The target is a bacterial HTH hxlR-type domain-containing protein.

Target sequence: MHTFKGKEYPCCTSLTMGVIGGKWKTVIIYHLIEGPLRYSELRKQMPSVTERTLSLQLKTLESDGIIDRKVYTTKPPLKVEYMLTDLGKSLIPLINAIADWGRKADEV

Starting antibody Fv, numbered sequentially along each chain: VH: QVQLQQPGTDLVKPGASVKLSCKASGYTFTSLYMHWVKQRPGQGLEWIGNILPLSGATNQNEKFKNKATLTVDKSSSTAYMHLSSLTSEDSAVYYCAILKIYIRYWGQGTTLTVSS VL: DIVMTQSQKFMSTSVGDRVSVTCKASQNVLGQVAWYQQKPGQSPKALIYSASNRLSGVPDRFTGSGSGTDFTLTISDVQSEDLTEYFCEQALSLPRTFGGGTKLEIK

Here is the predicted structure of the unmutated complex.
């Protein structure tokens, strides 16, 4: 058994899929590679995702320590950005491999 | 297919300002960051900053914070870099570029000469 | 800022040789290194992304390798058109930073 953030997984691959699996988490990470983004900027990059779904995906990624949420002001309206943590950046090679496979598959 | 068109040269006097352009084609302009890079002979390549045309969001190298301002015109698929208070240190080739994983394309560069 | 160092500014080689250009990062860049070729008067041309993946249309004689802080571009069977300048780039962190370049010259 493998443990990450209080959850148990039968193998390392299942642990990884528990963290980044699903339709949206890898796409969110992909969009954060080049720098921080505000919620509204992520929404514009991912127009087919609902606000509720995006919010939940961001909260999960934050809870797993993959992204940080940075507040630049202490008073409303708040300027809030999302960015990859050091742990989140360690996923960049994997995200790039996923994107590269998709590019090659589109070319077939 | 992806093309980034830049004017070849520009000659300006010290103290003036210049607005360099980069016209993009062959991809969805709004979806990718446009990067700007400075190259001086013997000084190598320096990253100036980038802009996401979708929102106008920028990230800038602190070294160029007070020198360069990045904008876009979405309707013409054109990115701009405004350089102010020009000195001889600003004489260089300036590139626009797409720099995302395997999507890596450079404009031909604009040679900026600042001379009195 | 992550410093990218290419310690050899010039390297001499001959057509048909095997040559390796090195690049050292000041900290781990998680393999997020690109290599560029730049001919005089031209813009950089990307050869390699993510340390070891060739861009489309790049000849097989160009090979990228390395991890952590140490990266290498190897050119097997050097051609006359390869006798030009090569730069590395780290693409992990902003600001993006580039090596100082290595010029390949005829021996």
């Amino acid at each position: 058994m493998h443990t990450f953030k209080g959850k148990e997984y039968p193998c390392c691959t299942s642990l990884t899929m528990g963290v980044i699996g699903g339709k949206w988490k890898t796409v969110i990470i992909y969009h954060l590679i080049e720098g921080p983004l505000r919620y509204s900027e992520l929404r514009k990059q991912m127009p087919s995702v609902t606000e509720r779904t995006l919010s939940l995906q961001l909260k999960t990624l934050e809870s797993d320590g993959i992204i940080d949420r940075k507040v630049y002001t202490t008073k409303p309206p708040l300027k809030v950005e999302y960015m990859l943590t050091d742990l989140g950046k360690s996923l960049i090679p994997l995200i790039n491999a996923i994107a590269d496979w998709g590019r090659k598959a589109d070319e077939v | 297919q992806v093309q980034l068109q830049q004017p070849g040269t520009d000659l300006v006097k010290p103290g003036a300002s210049v607005k360099l352009s980069c016209k993009a084609s062959g991809y969805t302009f709004t979806s990718l960051y446009m990067h700007w890079v400075k190259q001086r002979p013997g000084q190598g390549l320096e990253w100036i900053g980038n802009i996401l045309p979708l929102s106008g969001a920028t990230n800038q190298n602190e070294k160029f914070k007070n020198k360069a301002t990045l904008t876009v015109d979405k309707s013409s698929s054109t990115a701009y870099m405004h350089l102010s208070s020009l000195t001889s240190e600003d004489s260089a080739v300036y590139y626009c570029a797409i720099l995302k994983i395997y999507i890596r394309y450079w404009g031909q560069g604009t040679t900026l000469t600042v001379s009195s | 800022d992550i410093v990218m160092t290419q310690s050899q500014k010039f390297m001499s080689t001959s057509v048909g040789d095997r040559v390796s250009v090195t690049c050292k990062a000041s900290q781990n860049v998680l393999g997020q290194v690109a290599w560029y070729q730049q001919k005089p008067g031209q813009s950089p041309k990307a050869l390699i992304y993510s340390a070891s993946n060739r861009l489309s249309g790049v000849p097989d004689r160009f090979t990228g390798s390395g991890s952590g802080t140490d990266f290498t571009l190897t050119i097997s069977d050097v051609q006359s058109e390869d006798l030009t300048e090569y730069f590395c780039e780290q693409a992990l962190s902003l600001p993006r930073t580039f090596g100082g370049g290595t010029k390949l010259e005829i021996k």

All structures and outcomes here come from a predictive model rather than measurement, and real binding may differ.

## Step 1: VL 92

Does mutating VL Leu92 to Phe, in CDR-L3, give tighter binding than the starting design? No, predicted binding is essentially unchanged. Leucine only grazes target Lys89 and Ile92. The ring settles against Lys89, but with no evident benefit, so leucine stays.

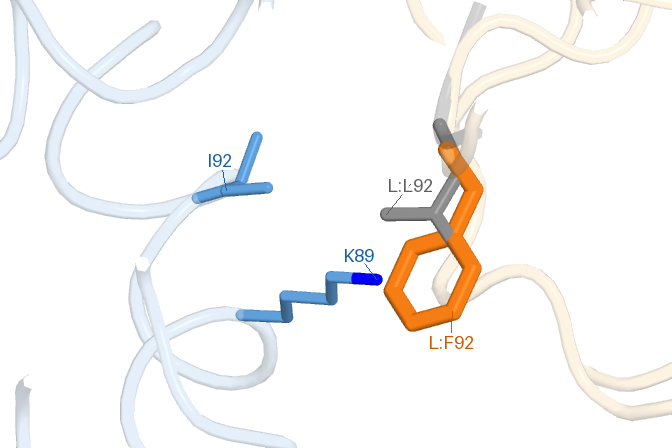
VL Leu92 to Phe beside target Lys89 and Ile92, with the old side chain gray, the new one orange and target residues blue. Here and below, any dashes link polar atoms that lie close in one sampled model; only those that persist from model to model count as bonds in the text.

## Step 2: VH 59 and VL 49

Is there any binding penalty from VH Asn59 to Arg, in CDR-H2, together with VL Tyr49 to Lys, in the framework? Yes, a large predicted penalty. Asn59 lies just within reach of target Glu34 and Pro36, while Tyr49 rests on target Asp100 and hydrogen-bonds to it and Arg103. The variant cannot be placed reliably on the target, so its contacts are unknown. Neither mutation can be blamed alone, and both are dropped.

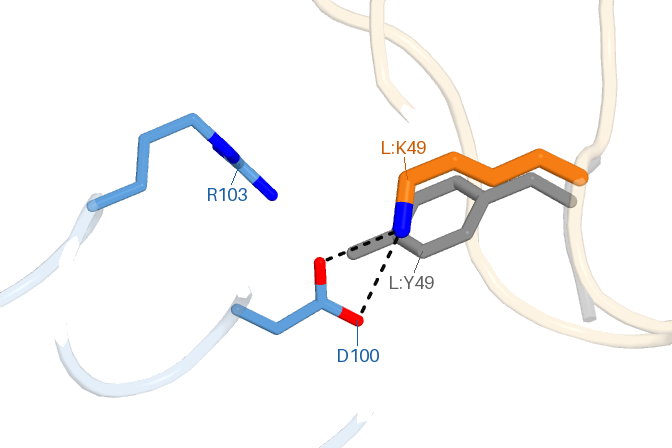
VL Tyr49 to Lys, with target Asp100 and Arg103.

## Step 3: VL 49 and 53

Is a variant with VL Tyr49 to Ile and VL Asn53 to Pro, in CDR-L2, worse at binding than the best design so far? No, they are predicted to be comparable. Tyrosine's bonds to target Asp100 and Arg103 disappear, as does asparagine's faint contact with Asp100, and neither replacement engages the target steadily. However, VH Tyr102 gains a hydrogen bond to Asp100 and VH Lys100 a salt bridge to target Glu34, which may compensate. Neither mutation is kept.

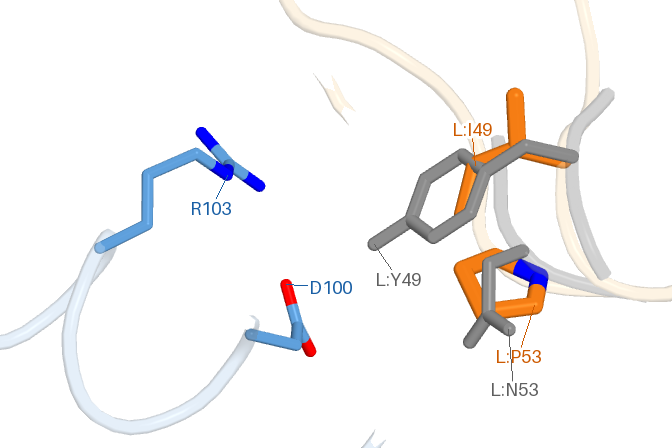
VL Tyr49 to Ile and Asn53 to Pro, with target Asp100 and Arg103.

## Step 4: VH 33

Does VH Tyr33 to His, in CDR-H1, tighten binding? Yes, the model expects tighter binding. Both rings lie against target Glu34, so the contacts do not explain the gain, though a smaller polar ring may fit better beside this carboxylate. His33 is carried forward.

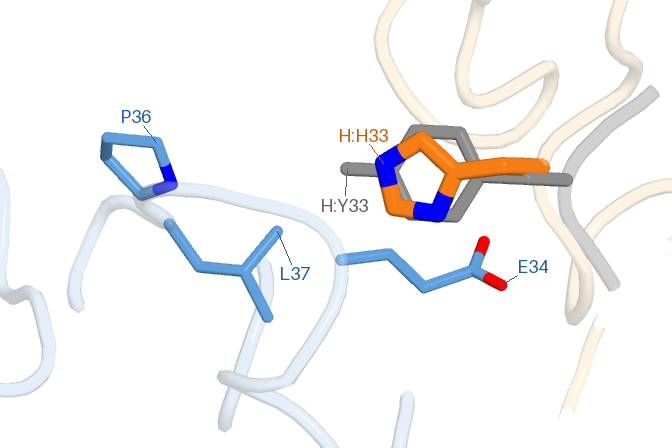
VH Tyr33 to His near target Glu34, Pro36 and Leu37.

## Step 5: VH 55

Does VH Ser55 to His, in CDR-H2, carry a binding penalty? Yes, a penalty is predicted. Serine nestles against target Glu41 and hydrogen-bonds to it. Histidine bonds to that residue's backbone instead and reaches target Lys44, while the backbone of VH Ser31 loses its bond to target Gln45. The larger side chain may displace the neighboring loops, and serine stays.

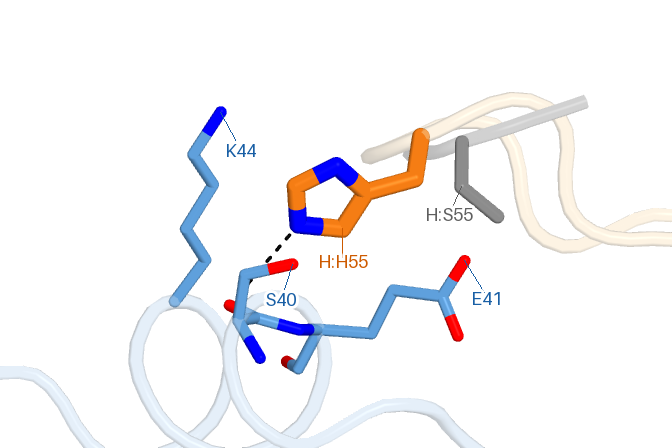
VH Ser55 to His near target Ser40, Glu41 and Lys44.

## Step 6: VL 30

Is the VL Leu30 to Tyr variant, altered in CDR-L1, a worse binder? No, the two are comparable in the model. Leucine touches target Pro93, and tyrosine extends that contact to Lys89 and Ser90. VL Leu92 and Ser93 also engage target Lys89, but VH Tyr102 leaves target Ala99. The broader contact brings no net gain, and the mutation is set aside.

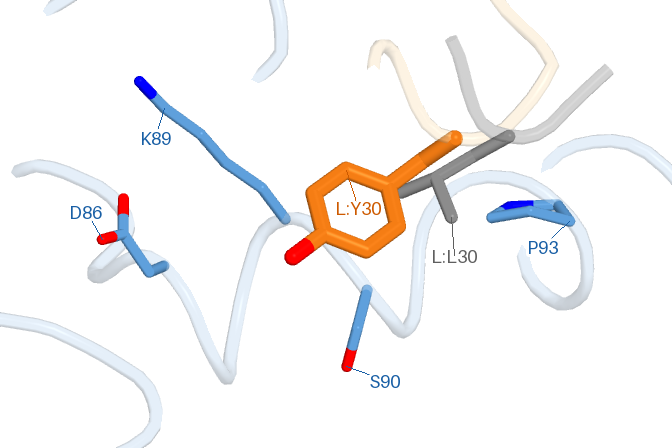
VL Leu30 to Tyr near target Lys89, Ser90 and Pro93.

## Step 7: VH 101

Does VH Ile101 to Phe, in CDR-H3, bind more tightly than the best design so far? Yes, it is predicted to. Isoleucine lies against target Tyr30 and Asn96, and phenylalanine keeps both while reaching Ile33, Ile92 and Ile95. Covering this hydrophobic patch probably outweighs the loss of the hydrogen bond from VL Gln32 to target Asn96. Phe101 joins His33 in the design.

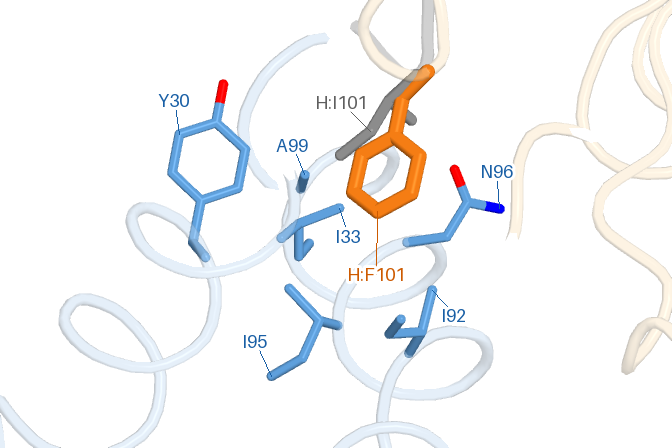
VH Ile101 to Phe among target Tyr30, Ile33, Ile92, Ile95 and Asn96.

## Step 8: VL 53

Is there any penalty from VL Asn53 to Asp? None is predicted, and no bonus either. In the current design, asparagine hydrogen-bonds to target Asp100. Aspartate bonds to target Asn96 instead, while holding its negative charge close to Asp100. The new bond may offset the lost one and the repulsion. Asparagine stays.

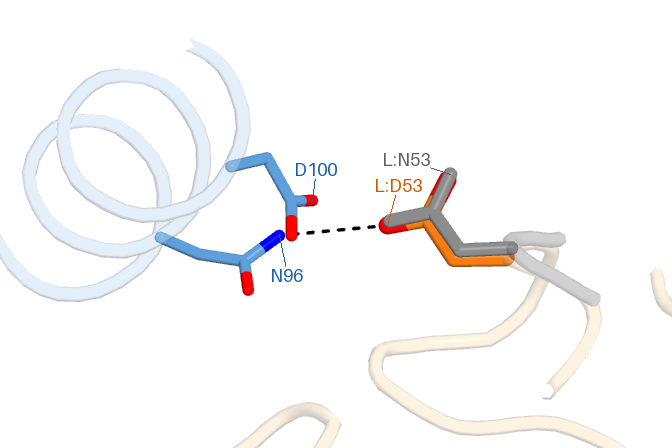
VL Asn53 to Asp near target Asn96 and Asp100.

## Step 9: VH 55

Is the VH Ser55 to Ile variant worse at binding? Yes, far worse in the model. Isoleucine presses against target Glu41 and Lys44 but cannot replace serine's hydrogen bond, and VL Tyr49 no longer rests on target Asp100. A branched, nonpolar side chain probably crowds this charged spot. The mutation is dropped.

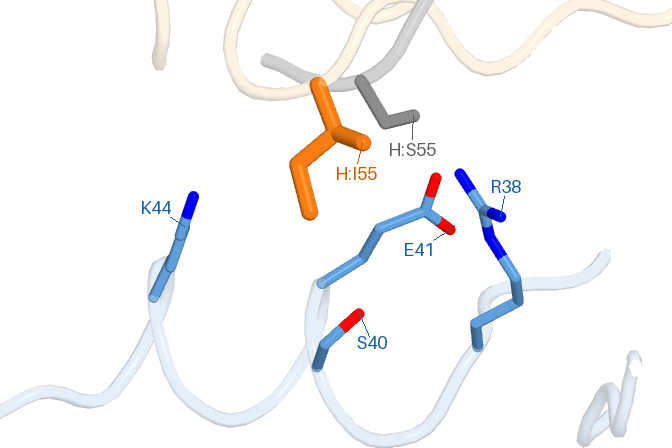
VH Ser55 to Ile near target Arg38, Glu41 and Lys44.

## Step 10: VH 52

Does VH Leu52 to Gly, in CDR-H2, strengthen binding? No, computed binding is about the same. Leucine merely brushes target Leu37 and Gln45, and glycine has no lasting contact. The backbones of VH Thr30 and His33 gain hydrogen bonds to target Gln45 and Glu34 respectively, perhaps making up for what little is lost. Leucine stays.

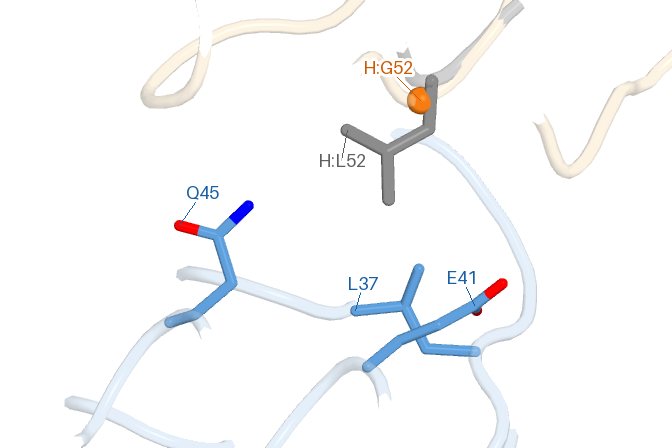
VH Leu52 to Gly near target Leu37, Glu41 and Gln45.

## Step 11: VL 32

Does VL Gln32 to Glu, in CDR-L1, cost anything in binding? Yes, the model expects a penalty. Both side chains touch target Ile92, and glutamate adds a hydrogen bond to target Asn96, but VH Phe101 loses contact with Ile92. A charge beside the hydrophobic patch may cost more than the bond returns. Glutamine stays.

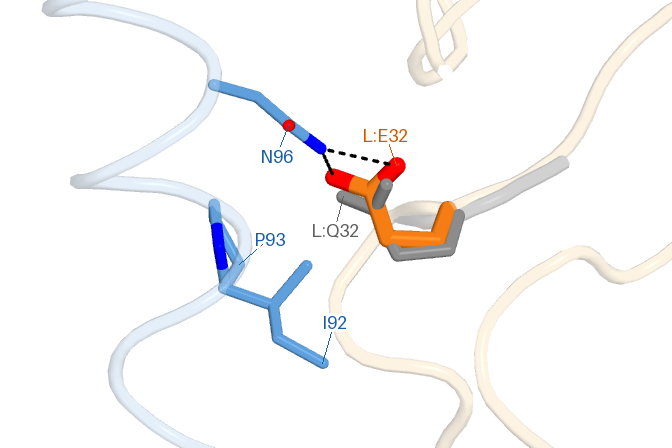
VL Gln32 to Glu near target Ile92, Pro93 and Asn96.

## Step 12: VL 49

Is the VL Tyr49 to Ser variant worse than the best design so far? Yes, its predicted binding is worse. Serine appears too short to reach target Asp100 and Arg103, and new contacts elsewhere with target Ala99 and Asn96 do not make up the loss. Step 3 tolerated losing this tyrosine, perhaps because VH Tyr102 took over the bond to Asp100, which does not happen here. Tyr49 stays.

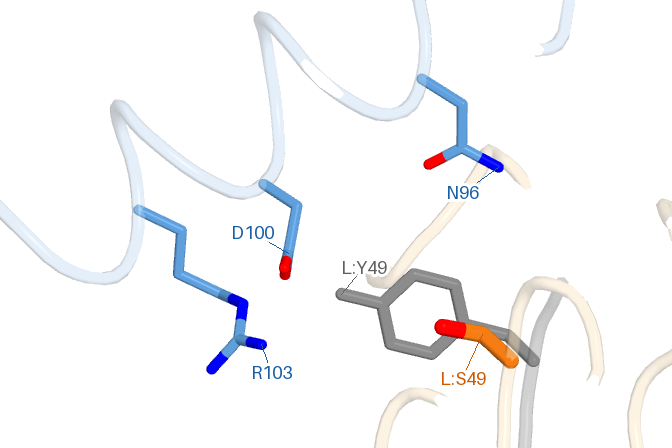
VL Tyr49 to Ser, with target Asn96, Asp100 and Arg103.

## Step 13: VH 57

Does VH Ala57 to Trp, in CDR-H2, give tighter binding? No, predicted binding is weaker. Alanine just skims target Glu41. Tryptophan lies against target Arg38, Glu41 and Glu81 and hydrogen-bonds to the backbone of Pro36, but VL Tyr49 loses its packing against target Asp100. The bulky ring may shift the whole Fv, and it is dropped.

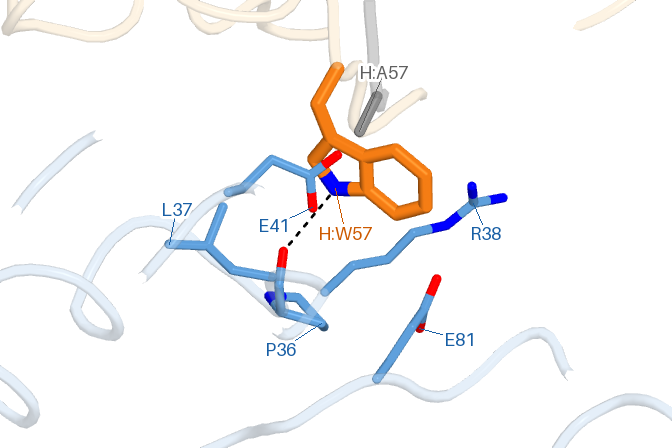
VH Ala57 to Trp near target Pro36, Arg38, Glu41 and Glu81.

## Step 14: VH 101

Is there any binding penalty from VH Phe101 to Gly? Yes, one is predicted. Glycine leaves bare the patch around target Tyr30, Ile33, Ile92 and Ile95. VL Gln32 regains its bond to target Asn96, but VL Ser50 loses its own, and VL Tyr49 stops resting on target Asp100. The ring seems to steady nearby contacts as well as covering the patch, and it stays.

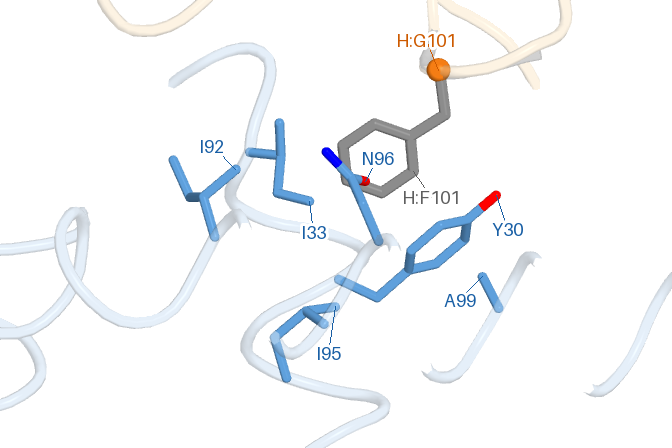
VH Phe101 to Gly among target Tyr30, Ile33, Ile92 and Ile95.

## Step 15: VH 102 and VL 30

Is a variant with VH Tyr102 to His, in CDR-H3, and VL Leu30 to Tyr worse at binding? No, it is predicted to be better. Histidine keeps tyrosine's contact with target Arg103 and adds a hydrogen bond to it. VL Leu30 by now touches target Ser90, and its replacement covers both Ser90 and Pro93, while VL Leu92 and Ser93 engage target Lys89. VL Tyr30 alone made no difference in step 6, but that was before VH Phe101, so the gain cannot be assigned to either mutation. Both are carried forward.

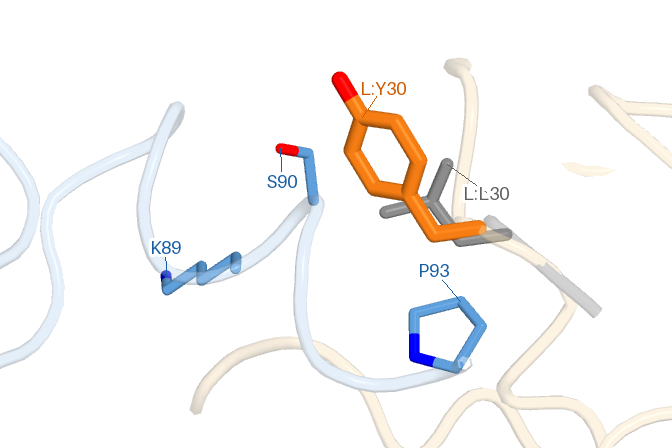
VL Leu30 to Tyr near target Lys89, Ser90 and Pro93.

## Step 16: VH 55

Does VH Ser55 to Gly bind more tightly than the best design so far? No, modelled binding is essentially unchanged. Glycine gives up serine's hydrogen bond and hardly meets target Glu41, but the backbone of VH Ala57 bonds to Glu41 instead. Taken with histidine and isoleucine, this suggests that small size matters more here than the hydroxyl. Serine stays.

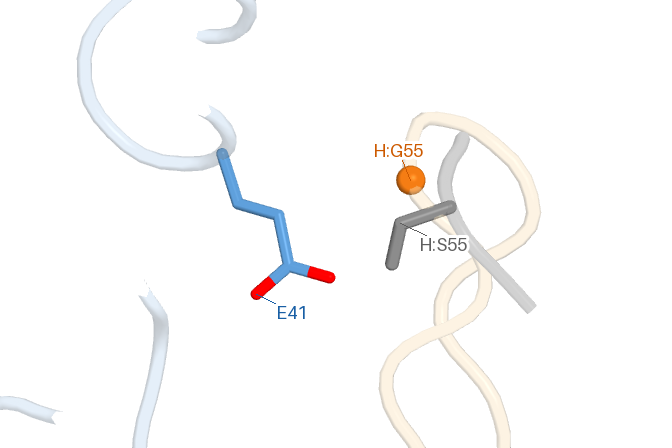
VH Ser55 to Gly beside target Glu41.

## Step 17: VH 101

With VH His102 and VL Tyr30 in place, is there any penalty from VH Phe101 to Gly? Yes, a large predicted penalty. Glycine abandons the hydrophobic patch and only grazes target Glu34. VH His35 and Asn50 lose their bonds to Glu34, and VH Leu54 leaves target Gln45. New VL contacts with target Lys89, Asn96 and Asp100 apparently cannot replace the anchoring ring, so Phe101 stays.

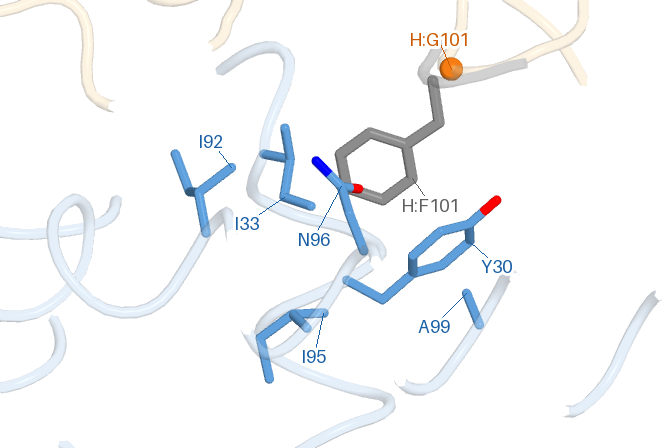
VH Phe101 to Gly among target Tyr30, Ile33, Ile92 and Ile95.

## What the target wants

The best design overall comes from step 15 and is predicted to bind far better than the start. It carries VH Tyr33 to His, Ile101 to Phe and Tyr102 to His, plus VL Leu30 to Tyr.

Final sequence: VH: QVQLQQPGTDLVKPGASVKLSCKASGYTFTSLHMHWVKQRPGQGLEWIGNILPLSGATNQNEKFKNKATLTVDKSSSTAYMHLSSLTSEDSAVYYCAILKFHIRYWGQGTTLTVSS VL: DIVMTQSQKFMSTSVGDRVSVTCKASQNVYGQVAWYQQKPGQSPKALIYSASNRLSGVPDRFTGSGSGTDFTLTISDVQSEDLTEYFCEQALSLPRTFGGGTKLEIK

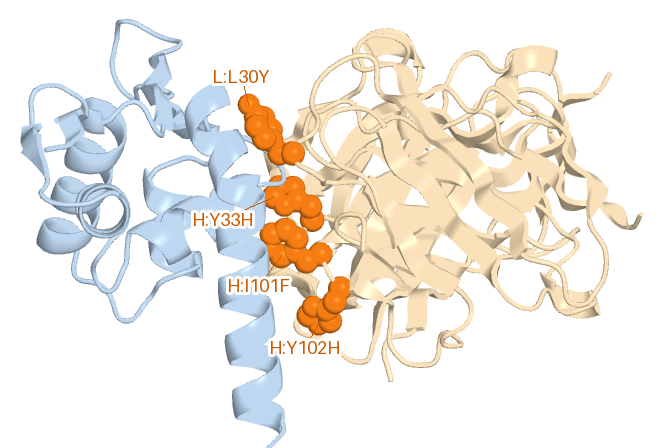
The whole final complex, with the target pale blue, the binder pale orange and the side chains that differ from the start as orange spheres.

The predictions favor a large hydrophobic ring at VH 101, covering target Tyr30, Ile33, Ile92 and Ile95. Around target Glu34 they favor histidine over tyrosine at VH 33, alongside the unmutated polar partners VH His35, Asn50 and Lys100 and the salt bridge from VL Arg96. Beside target Glu41, VH 55 does best when small, as serine or glycine.

On the helix bearing target Asp100 and Arg103, the model favors hydrogen-bonding rings: tyrosine at VL 49, although it is replaceable in one combination, and histidine at VH 102. Support for that histidine comes only in partnership with VL Tyr30, which covers target Ser90 and Pro93.

The predictions argue against emptying VH 101, adding bulk at VH 55 or 57, putting a negative charge at VL 32, shrinking VL 49 to serine, or combining VH Arg59 with VL Lys49. Extra contacts alone are a poor guide, since several mutations add them while predicted binding stays level or falls.